The target was a plant protein from the order Malpighiales, annotated as containing a Mon2/Sec7/BIG1-like dimerisation and cyclophilin-binding domain. The sequence used may cover just one domain.

Target: MPDSEIELQERLKEAGNGLLNPPSSVDDLLDLLDKLERFLSNVDQAPICKCLLPTMKALISSVLLRHSDEDVRFAVASCMSEITRITAPDAPYNDDQMKEIFQLTVASFKKLSHASGHCYTKAISILENVARVRSCLVMLDLELDELIIEMFQHFLKFIRSNHPQNVILAMETIMTLVIDESEEISEELLTLLLSSVKKQNQYFSYSTGARGKSYH

Starting binder, a 65-residue miniprotein: MLLDEEDEEFFFKNIDSLSIEEFKARFKKSKKTKLARWLFRVFLFIVKNGIKSPEELLEFFYRRR

Predicted structure:
Amino acid sequence: MPDSEIELQERLKEAGNGLLNPPSSVDDLLDLLDKLERFLSNVDQAPICKCLLPTMKALISSVLLRHSDEDVRFAVASCMSEITRITAPDAPYNDDQMKEIFQLTVASFKKLSHASGHCYTKAISILENVARVRSCLVMLDLELDELIIEMFQHFLKFIRSNHPQNVILAMETIMTLVIDESEEISEELLTLLLSSVKKQNQYFSYSTGARGKSYH
Amino acid sequence: MLLDEEDEEFFFKNIDSLSIEEFKARFKKSKKTKLARWLFRVFLFIVKNGIKSPEELLEFFYRRR
Repeated sequence: MPDSEIELQERLKEAGNGLLNPPSSVDDLLDLLDKLERFLSNVDQAPICKCLLPTMKALISSVLLRHSDEDVRFAVASCMSEITRITAPDAPYNDDQMKEIFQLTVASFKKLSHASGHCYTKAISILENVARVRSCLVMLDLELDELIIEMFQHFLKFIRSNHPQNVILAMETIMTLVIDESEEISEELLTLLLSSVKKQNQYFSYSTGARGKSYH
Repeated sequence: MLLDEEDEEFFFKNIDSLSIEEFKARFKKSKKTKLARWLFRVFLFIVKNGIKSPEELLEFFYRRR
């Protein structure tokens, strides 16, 4: 029986080479990306091996990273989150590439507002990997303040929603890491936190109608 | 303790009545990082415990001695 690790490496190489010349059909491309994600999820944390190089090259290409189809872009982001997990603590790409990857990552978190579908499933996978690997701390190192604010806007809203406990815990973990590891807090993030506390504390006062505001 | 008891009491007593700008002015001397960490933990506490009013929040503050 072949060694399962050797077979996994061959499947990764084959999938990566296929992505270098991606199928034109969106459905075929999504099938390949979903298969690739499953293979990547079975790879333990390790230094980059040659079997990953075709995949890493393909995923950062404009054809995939900026694909017109949203499902494709977030499937790419999910594969990227697995690669980041595998290579941690080393960044898999240079700073400019990592900035673009984080733009897509934060865009995927907006999809947590939708309770099902391909994009929601990919958003959860990305979220859990970011929390596990602490890759949100790279956003601090890269000084991505606007993306951090956008991420907190999503999470502070969604943490109140009926999501699975693993999703809630991942959002809490990411926000805690960013807050605790920040050397400086932007005025905008501080304002967002203040407004979130005030809004949450006032929730039931407005919902009763007995304390509704008058604007007269 | 991220803020002293006097600052925490002021915040909880005035959370409804003061604007965001008034809170910023009152805590201008506090490090933004300490204030942000404290605000985030207060937010999580409110959400996790289902706190529904300023009065309930203040009651929890006094019980945590």

The site was mostly helical. Its hydrophobic side chains included Ile179, Ile185, Leu190, Leu193, Leu194 and Val197, with acidic Glu172, Asp180 and Glu187 around them and a largely polar stretch from Lys198 onward. Below, residues numbered above 150 are the target's, and the rest are the binder's.

All structures and binding outcomes here were computed, and none was tested in an assay.

The first variant combined aspartate 16 to glutamine with leucine 39 to alanine, and predicted affinity rose. In helix 1, Asp16 had hydrogen-bonded to the target's Gln202, whereas Gln16 bonded to Lys198 and lay against Asn201. In helix 3, the smaller Ala39 kept Leu193 but gave up Leu194 and Val197, while the binder's Leu35 picked up Leu194. Either edit could have supplied the gain, and both were carried forward in the running best.

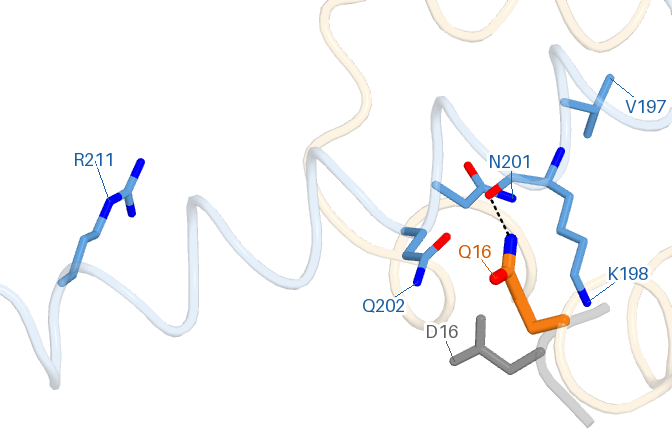
Aspartate 16 to glutamine near Lys198, Asn201 and Gln202, with the old side chain gray, the new one orange and target residues blue. Dashes in these pictures mark polar contacts in a single prediction; the text counts only contacts that most of the models share.

Leucine 35 to tyrosine, together with leucine 57 to glycine, was computed to be unfavorable. Leu35 had packed against the target's Leu190 and Leu194, but tyrosine only grazed Leu190. Position 57 had little target contact to lose, though glycine could have loosened helix 4, so the cause remained ambiguous.

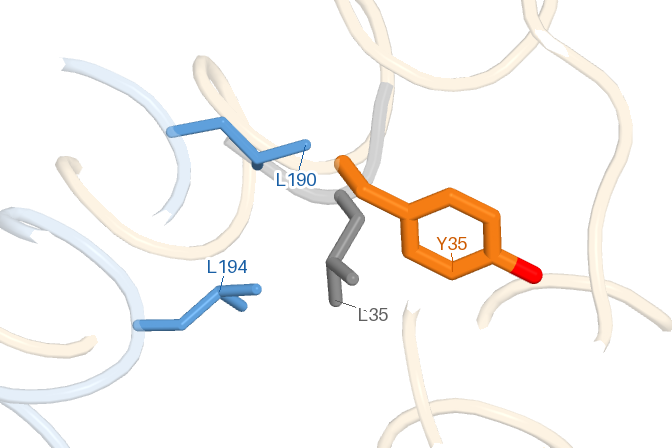
Leucine 35 to tyrosine, beside Leu190 and Leu194.

Threonine 33 to lysine, in helix 3, made little predicted difference. Threonine's hydrogen bond to the backbone of Ile185 gave way to bonds with the backbones of Asp180 and Ser182, and packing on Ile185 survived. It looked like an even trade, and threonine stayed.

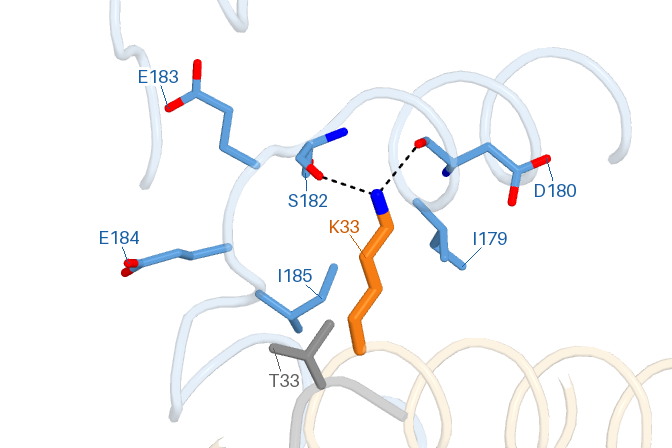
Threonine 33 to lysine, with Asp180, Ser182 and Ile185.

With leucine 18 to methionine and leucine 35 to arginine, predicted affinity fell sharply. Loop residue 18 kept its hydrogen bond to Lys198, as might be expected of a bond made through the backbone. Arg35 touched Leu190 but lost Leu194, as did the binder's Phe23. A charge on this hydrophobic patch was the likelier culprit, though it was not tested alone.

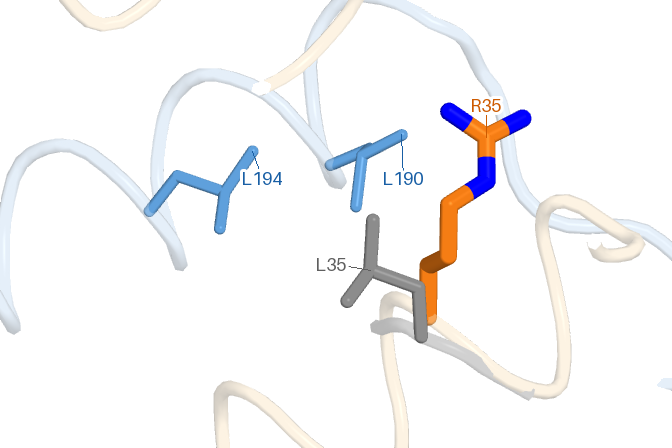
Leucine 35 to arginine, next to Leu190 and Leu194.

Phenylalanine 43 to histidine was predicted to be harmless, but no improvement. This helix 3 ring still packed against Leu156, Ile159, Arg160 and Ser196. It lost Gln200 and added hydrogen bonds to Arg160, Ser196 and the Leu156 backbone, which may have paid for its greater polarity.

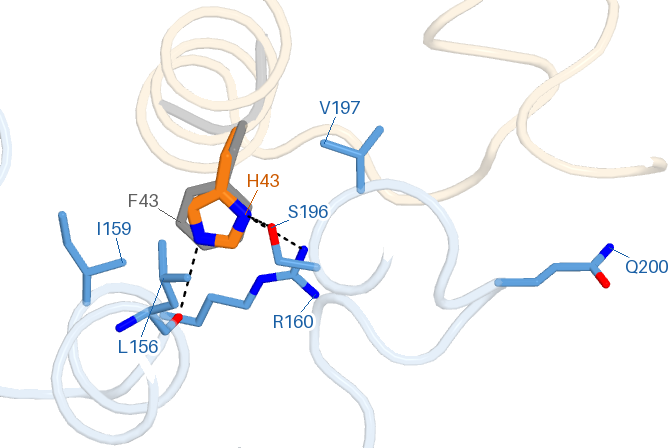
Phenylalanine 43 to histidine, among Leu156, Ile159, Arg160 and Ser196.

For threonine 33 to phenylalanine, the predicted effect was neutral. The ring rested on Ile185 but could not supply threonine's hydrogen bond. With lysine also tolerated, that bond appeared dispensable.

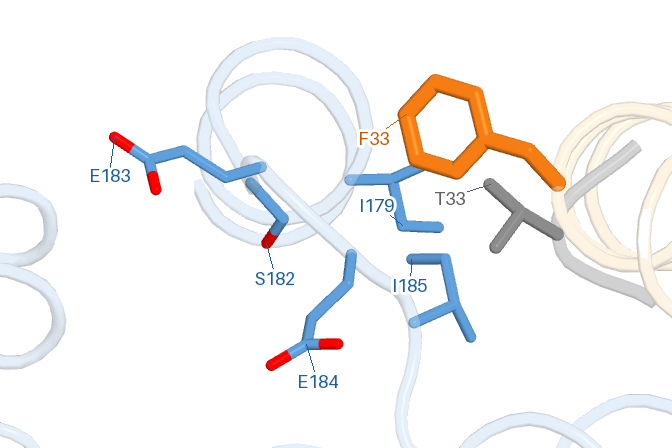
Threonine 33 to phenylalanine, near Ile185 and Ser182.

Phenylalanine 40 to lysine, paired with isoleucine 51 to phenylalanine, was predicted to destabilize the complex severely. No reliable binding arrangement emerged, so the new contacts were unknown. Phe40, in helix 3, had sat against Met175, Thr176, Ile179 and Leu193, a mostly nonpolar surface ill suited to a charge. Loop residue Ile51 had only brushed Phe204, so suspicion fell mainly on the lysine.

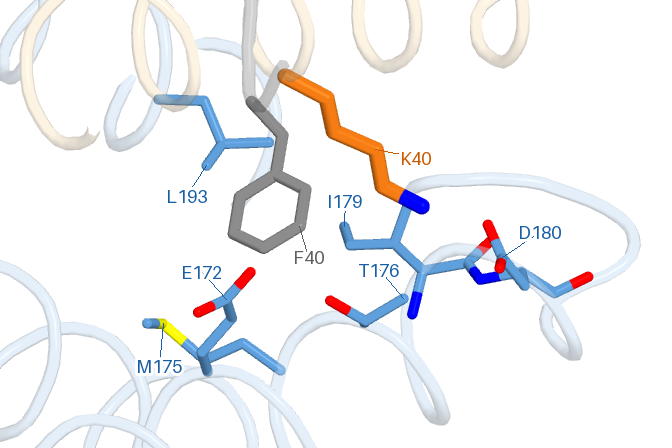
Phenylalanine 40 to lysine, overlaid on the earlier design's pose with Met175, Thr176, Ile179 and Leu193.

Lysine 48 to arginine left predicted affinity about where it was. Both side chains formed a salt bridge from helix 3 to the target's Glu172, so either positive group seemed to serve.

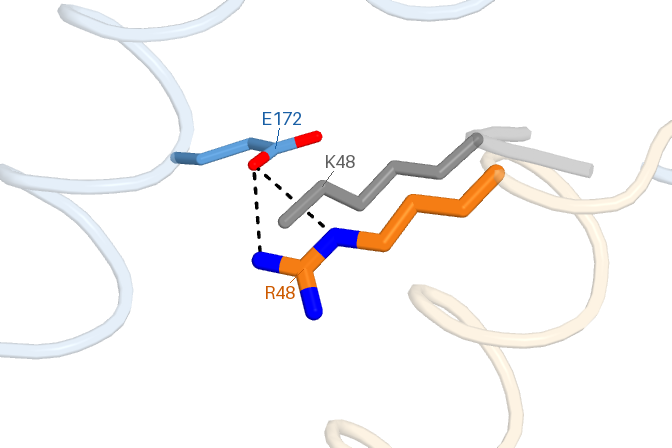
Lysine 48 to arginine, opposite Glu172.

Isoleucine 51 to tyrosine was computed to be neutral. The faint contact with Phe204 disappeared, and the ring found no lasting partner. Since an aromatic residue was tolerated here, Lys40 became a stronger suspect in the earlier pair.

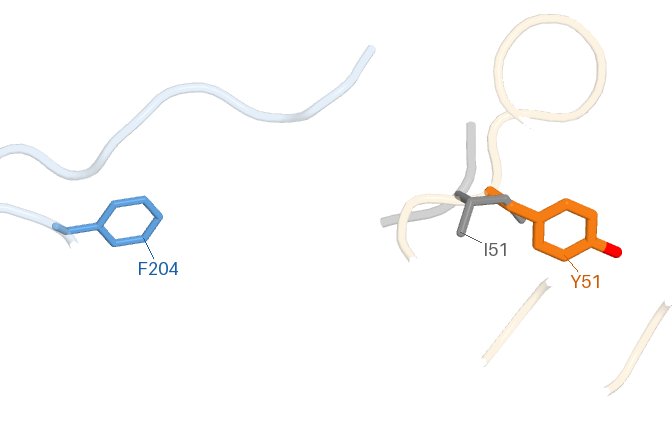
Isoleucine 51 to tyrosine, shown with Phe204.

Arginine 37 to histidine, in helix 3, had no appreciable predicted effect. Histidine kept the packing on Ile179 and the hydrogen bond to its backbone, but lost the bond to the Ser182 backbone. Arginine's full reach and charge were apparently not required.

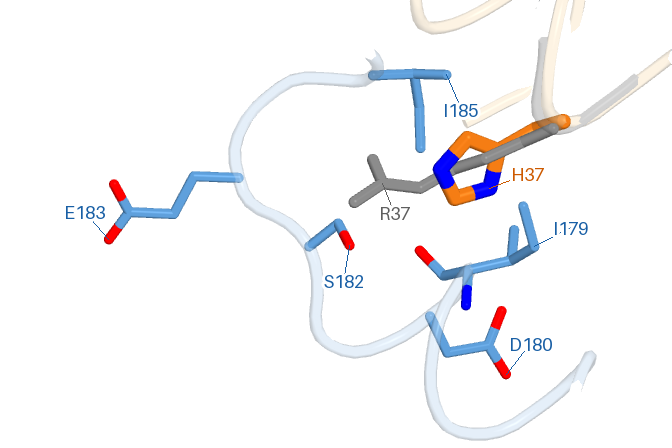
Arginine 37 to histidine, near Ile179, Asp180 and Ser182.

Phenylalanine 23 to tyrosine was predicted to be harmful. Phe23, in helix 2, had packed against the target's Leu194, which tyrosine scarcely reached. The added hydroxyl may have been hard to accommodate in nonpolar surroundings, shifting the ring away.

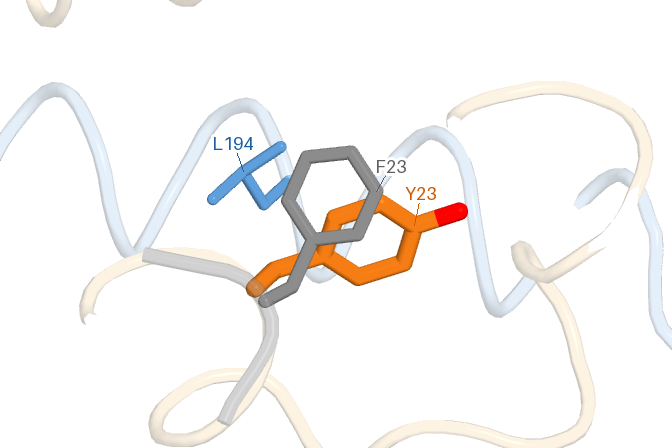
Phenylalanine 23 to tyrosine, beside Leu194.

Predicted affinity held steady with lysine 52 to glutamine. Both versions of this loop residue only skimmed Phe204, so the charge seemed to contribute little.

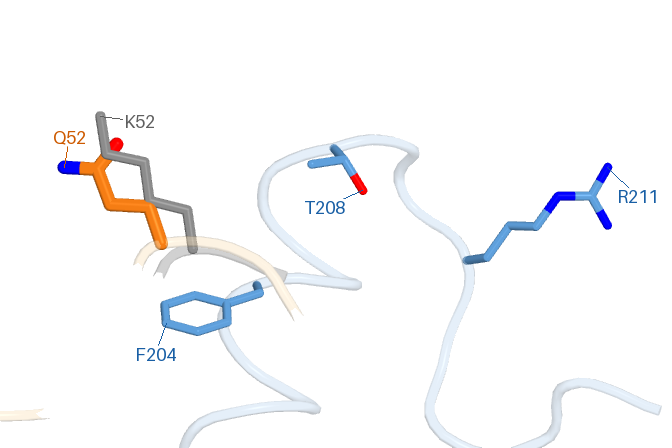
Lysine 52 to glutamine, with Phe204, Thr208 and Arg211.

The predicted effect of isoleucine 15 to alanine plus alanine 36 to arginine was strongly negative. The binder could no longer be placed with confidence. Ile15, in helix 1, had packed against Lys198 and bonded to it through the backbone, while Ala36, in helix 3, had nestled against Ile185 and Leu190. Lost packing at the first position, a bulky charge at the second, or both could have been responsible.

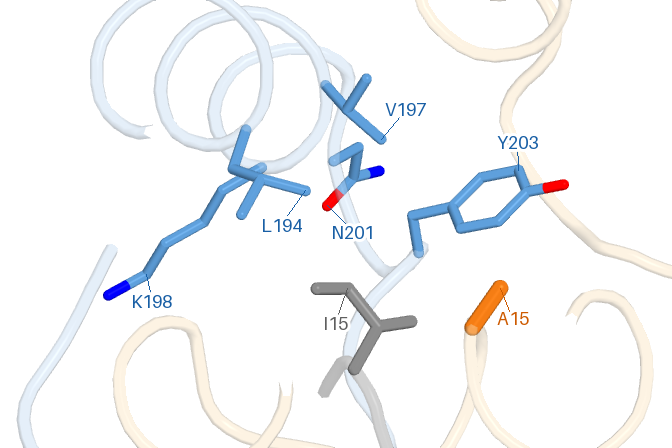
Isoleucine 15 to alanine, near Leu194, Val197 and Lys198.

Phenylalanine 40 to lysine with leucine 44 to glutamine was computed to be highly unfavorable. Again there was no dependable pose. Besides removing the ring from its hydrophobic seat, this variant replaced the helix 3 leucine that had leaned on Glu172. Lys40 was common to two large losses, which implicated it without isolating it.

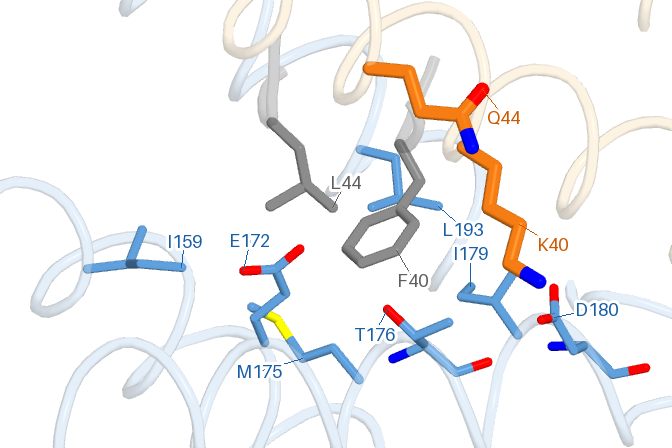
Phenylalanine 40 to lysine and leucine 44 to glutamine, overlaid on the earlier design's pose with Glu172, Met175, Ile179 and Leu193.

Valine 42 to isoleucine and isoleucine 46 to threonine, both in helix 3, together left the prediction essentially unchanged. Position 42 stayed on Val197. Thr46 exchanged packing on Gln200 and Phe204 for hydrogen bonds to Arg160 and Gln200, suggesting that this edge accepted either chemistry.

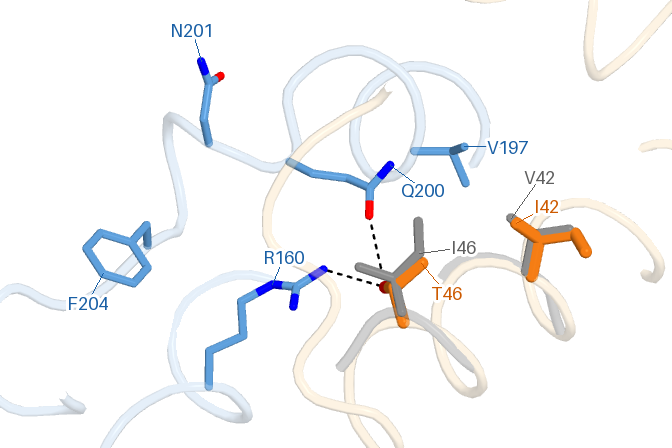
Valine 42 to isoleucine and isoleucine 46 to threonine, with Arg160, Val197, Gln200 and Phe204.

Isoleucine 51 to proline was predicted to stabilize the complex. Where isoleucine had hardly met the target, proline packed against Asn201, Gln202 and Tyr203. Elsewhere, the binder's Phe11 and Ile15 gained Leu194 and Phe43 gained Val197, although Ile15 and Gln16 lost their backbone bonds to Lys198. Proline restricts the backbone and may have held the loop in a better-fitting shape, which tyrosine's bulk had not achieved. This edit was kept.

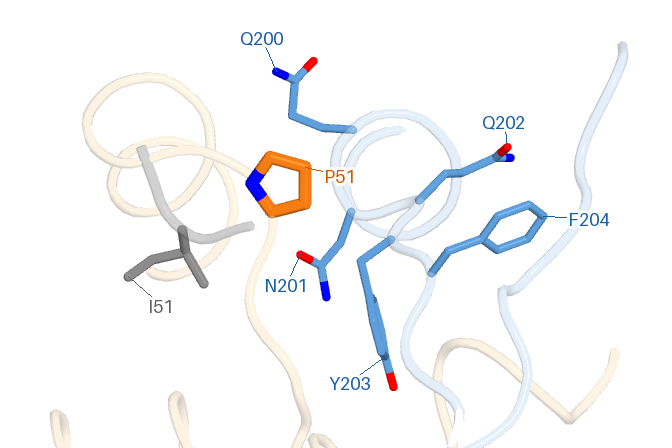
Isoleucine 51 to proline, alongside Asn201, Gln202 and Tyr203.

That variant was the best overall. It carried Gln16, Ala39 and Pro51, had a confidently modelled interface, and was predicted to bind better than the starting design.

Final binder: MLLDEEDEEFFFKNIQSLSIEEFKARFKKSKKTKLARWAFRVFLFIVKNGPKSPEELLEFFYRRR

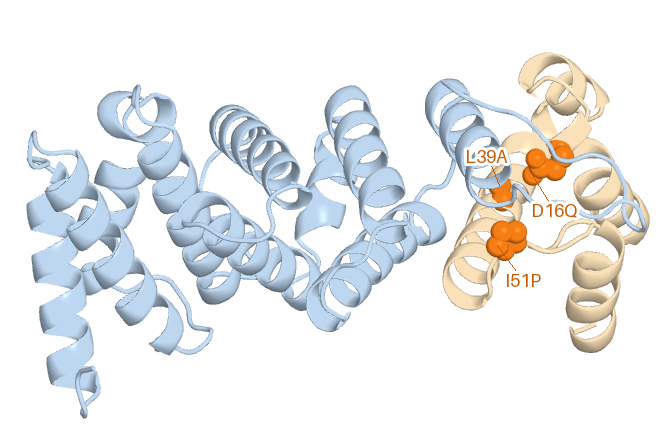
The final complex, with the target pale blue, the binder pale orange and the side chains that differ from the start as orange spheres.

For this target, the predictions favored a hydrophobic center: binder Phe40 against Met175, Ile179 and Leu193, Leu35 on Leu190 and Leu194, and Phe23 and Ile15 also on Leu194, with a small Ala36 beside Ile185. Of these, only Phe23 was tested alone. They also favored proline at 51 against the target's Asn201 to Tyr203 loop, and Gln16 with Ala39 as a pair.

There was more freedom elsewhere. Position 43 took either phenylalanine or histidine, 48 took either lysine or arginine opposite Glu172, and 33, 37, 42, 46 and 52 tolerated the replacements tried. New hydrogen bonds at 33, 43 and 46 brought no predicted gain. The changes to avoid were tyrosine at 23 and, on the evidence of paired edits, a positive charge at 35, 36 or 40, tyrosine at 35, and alanine at 15.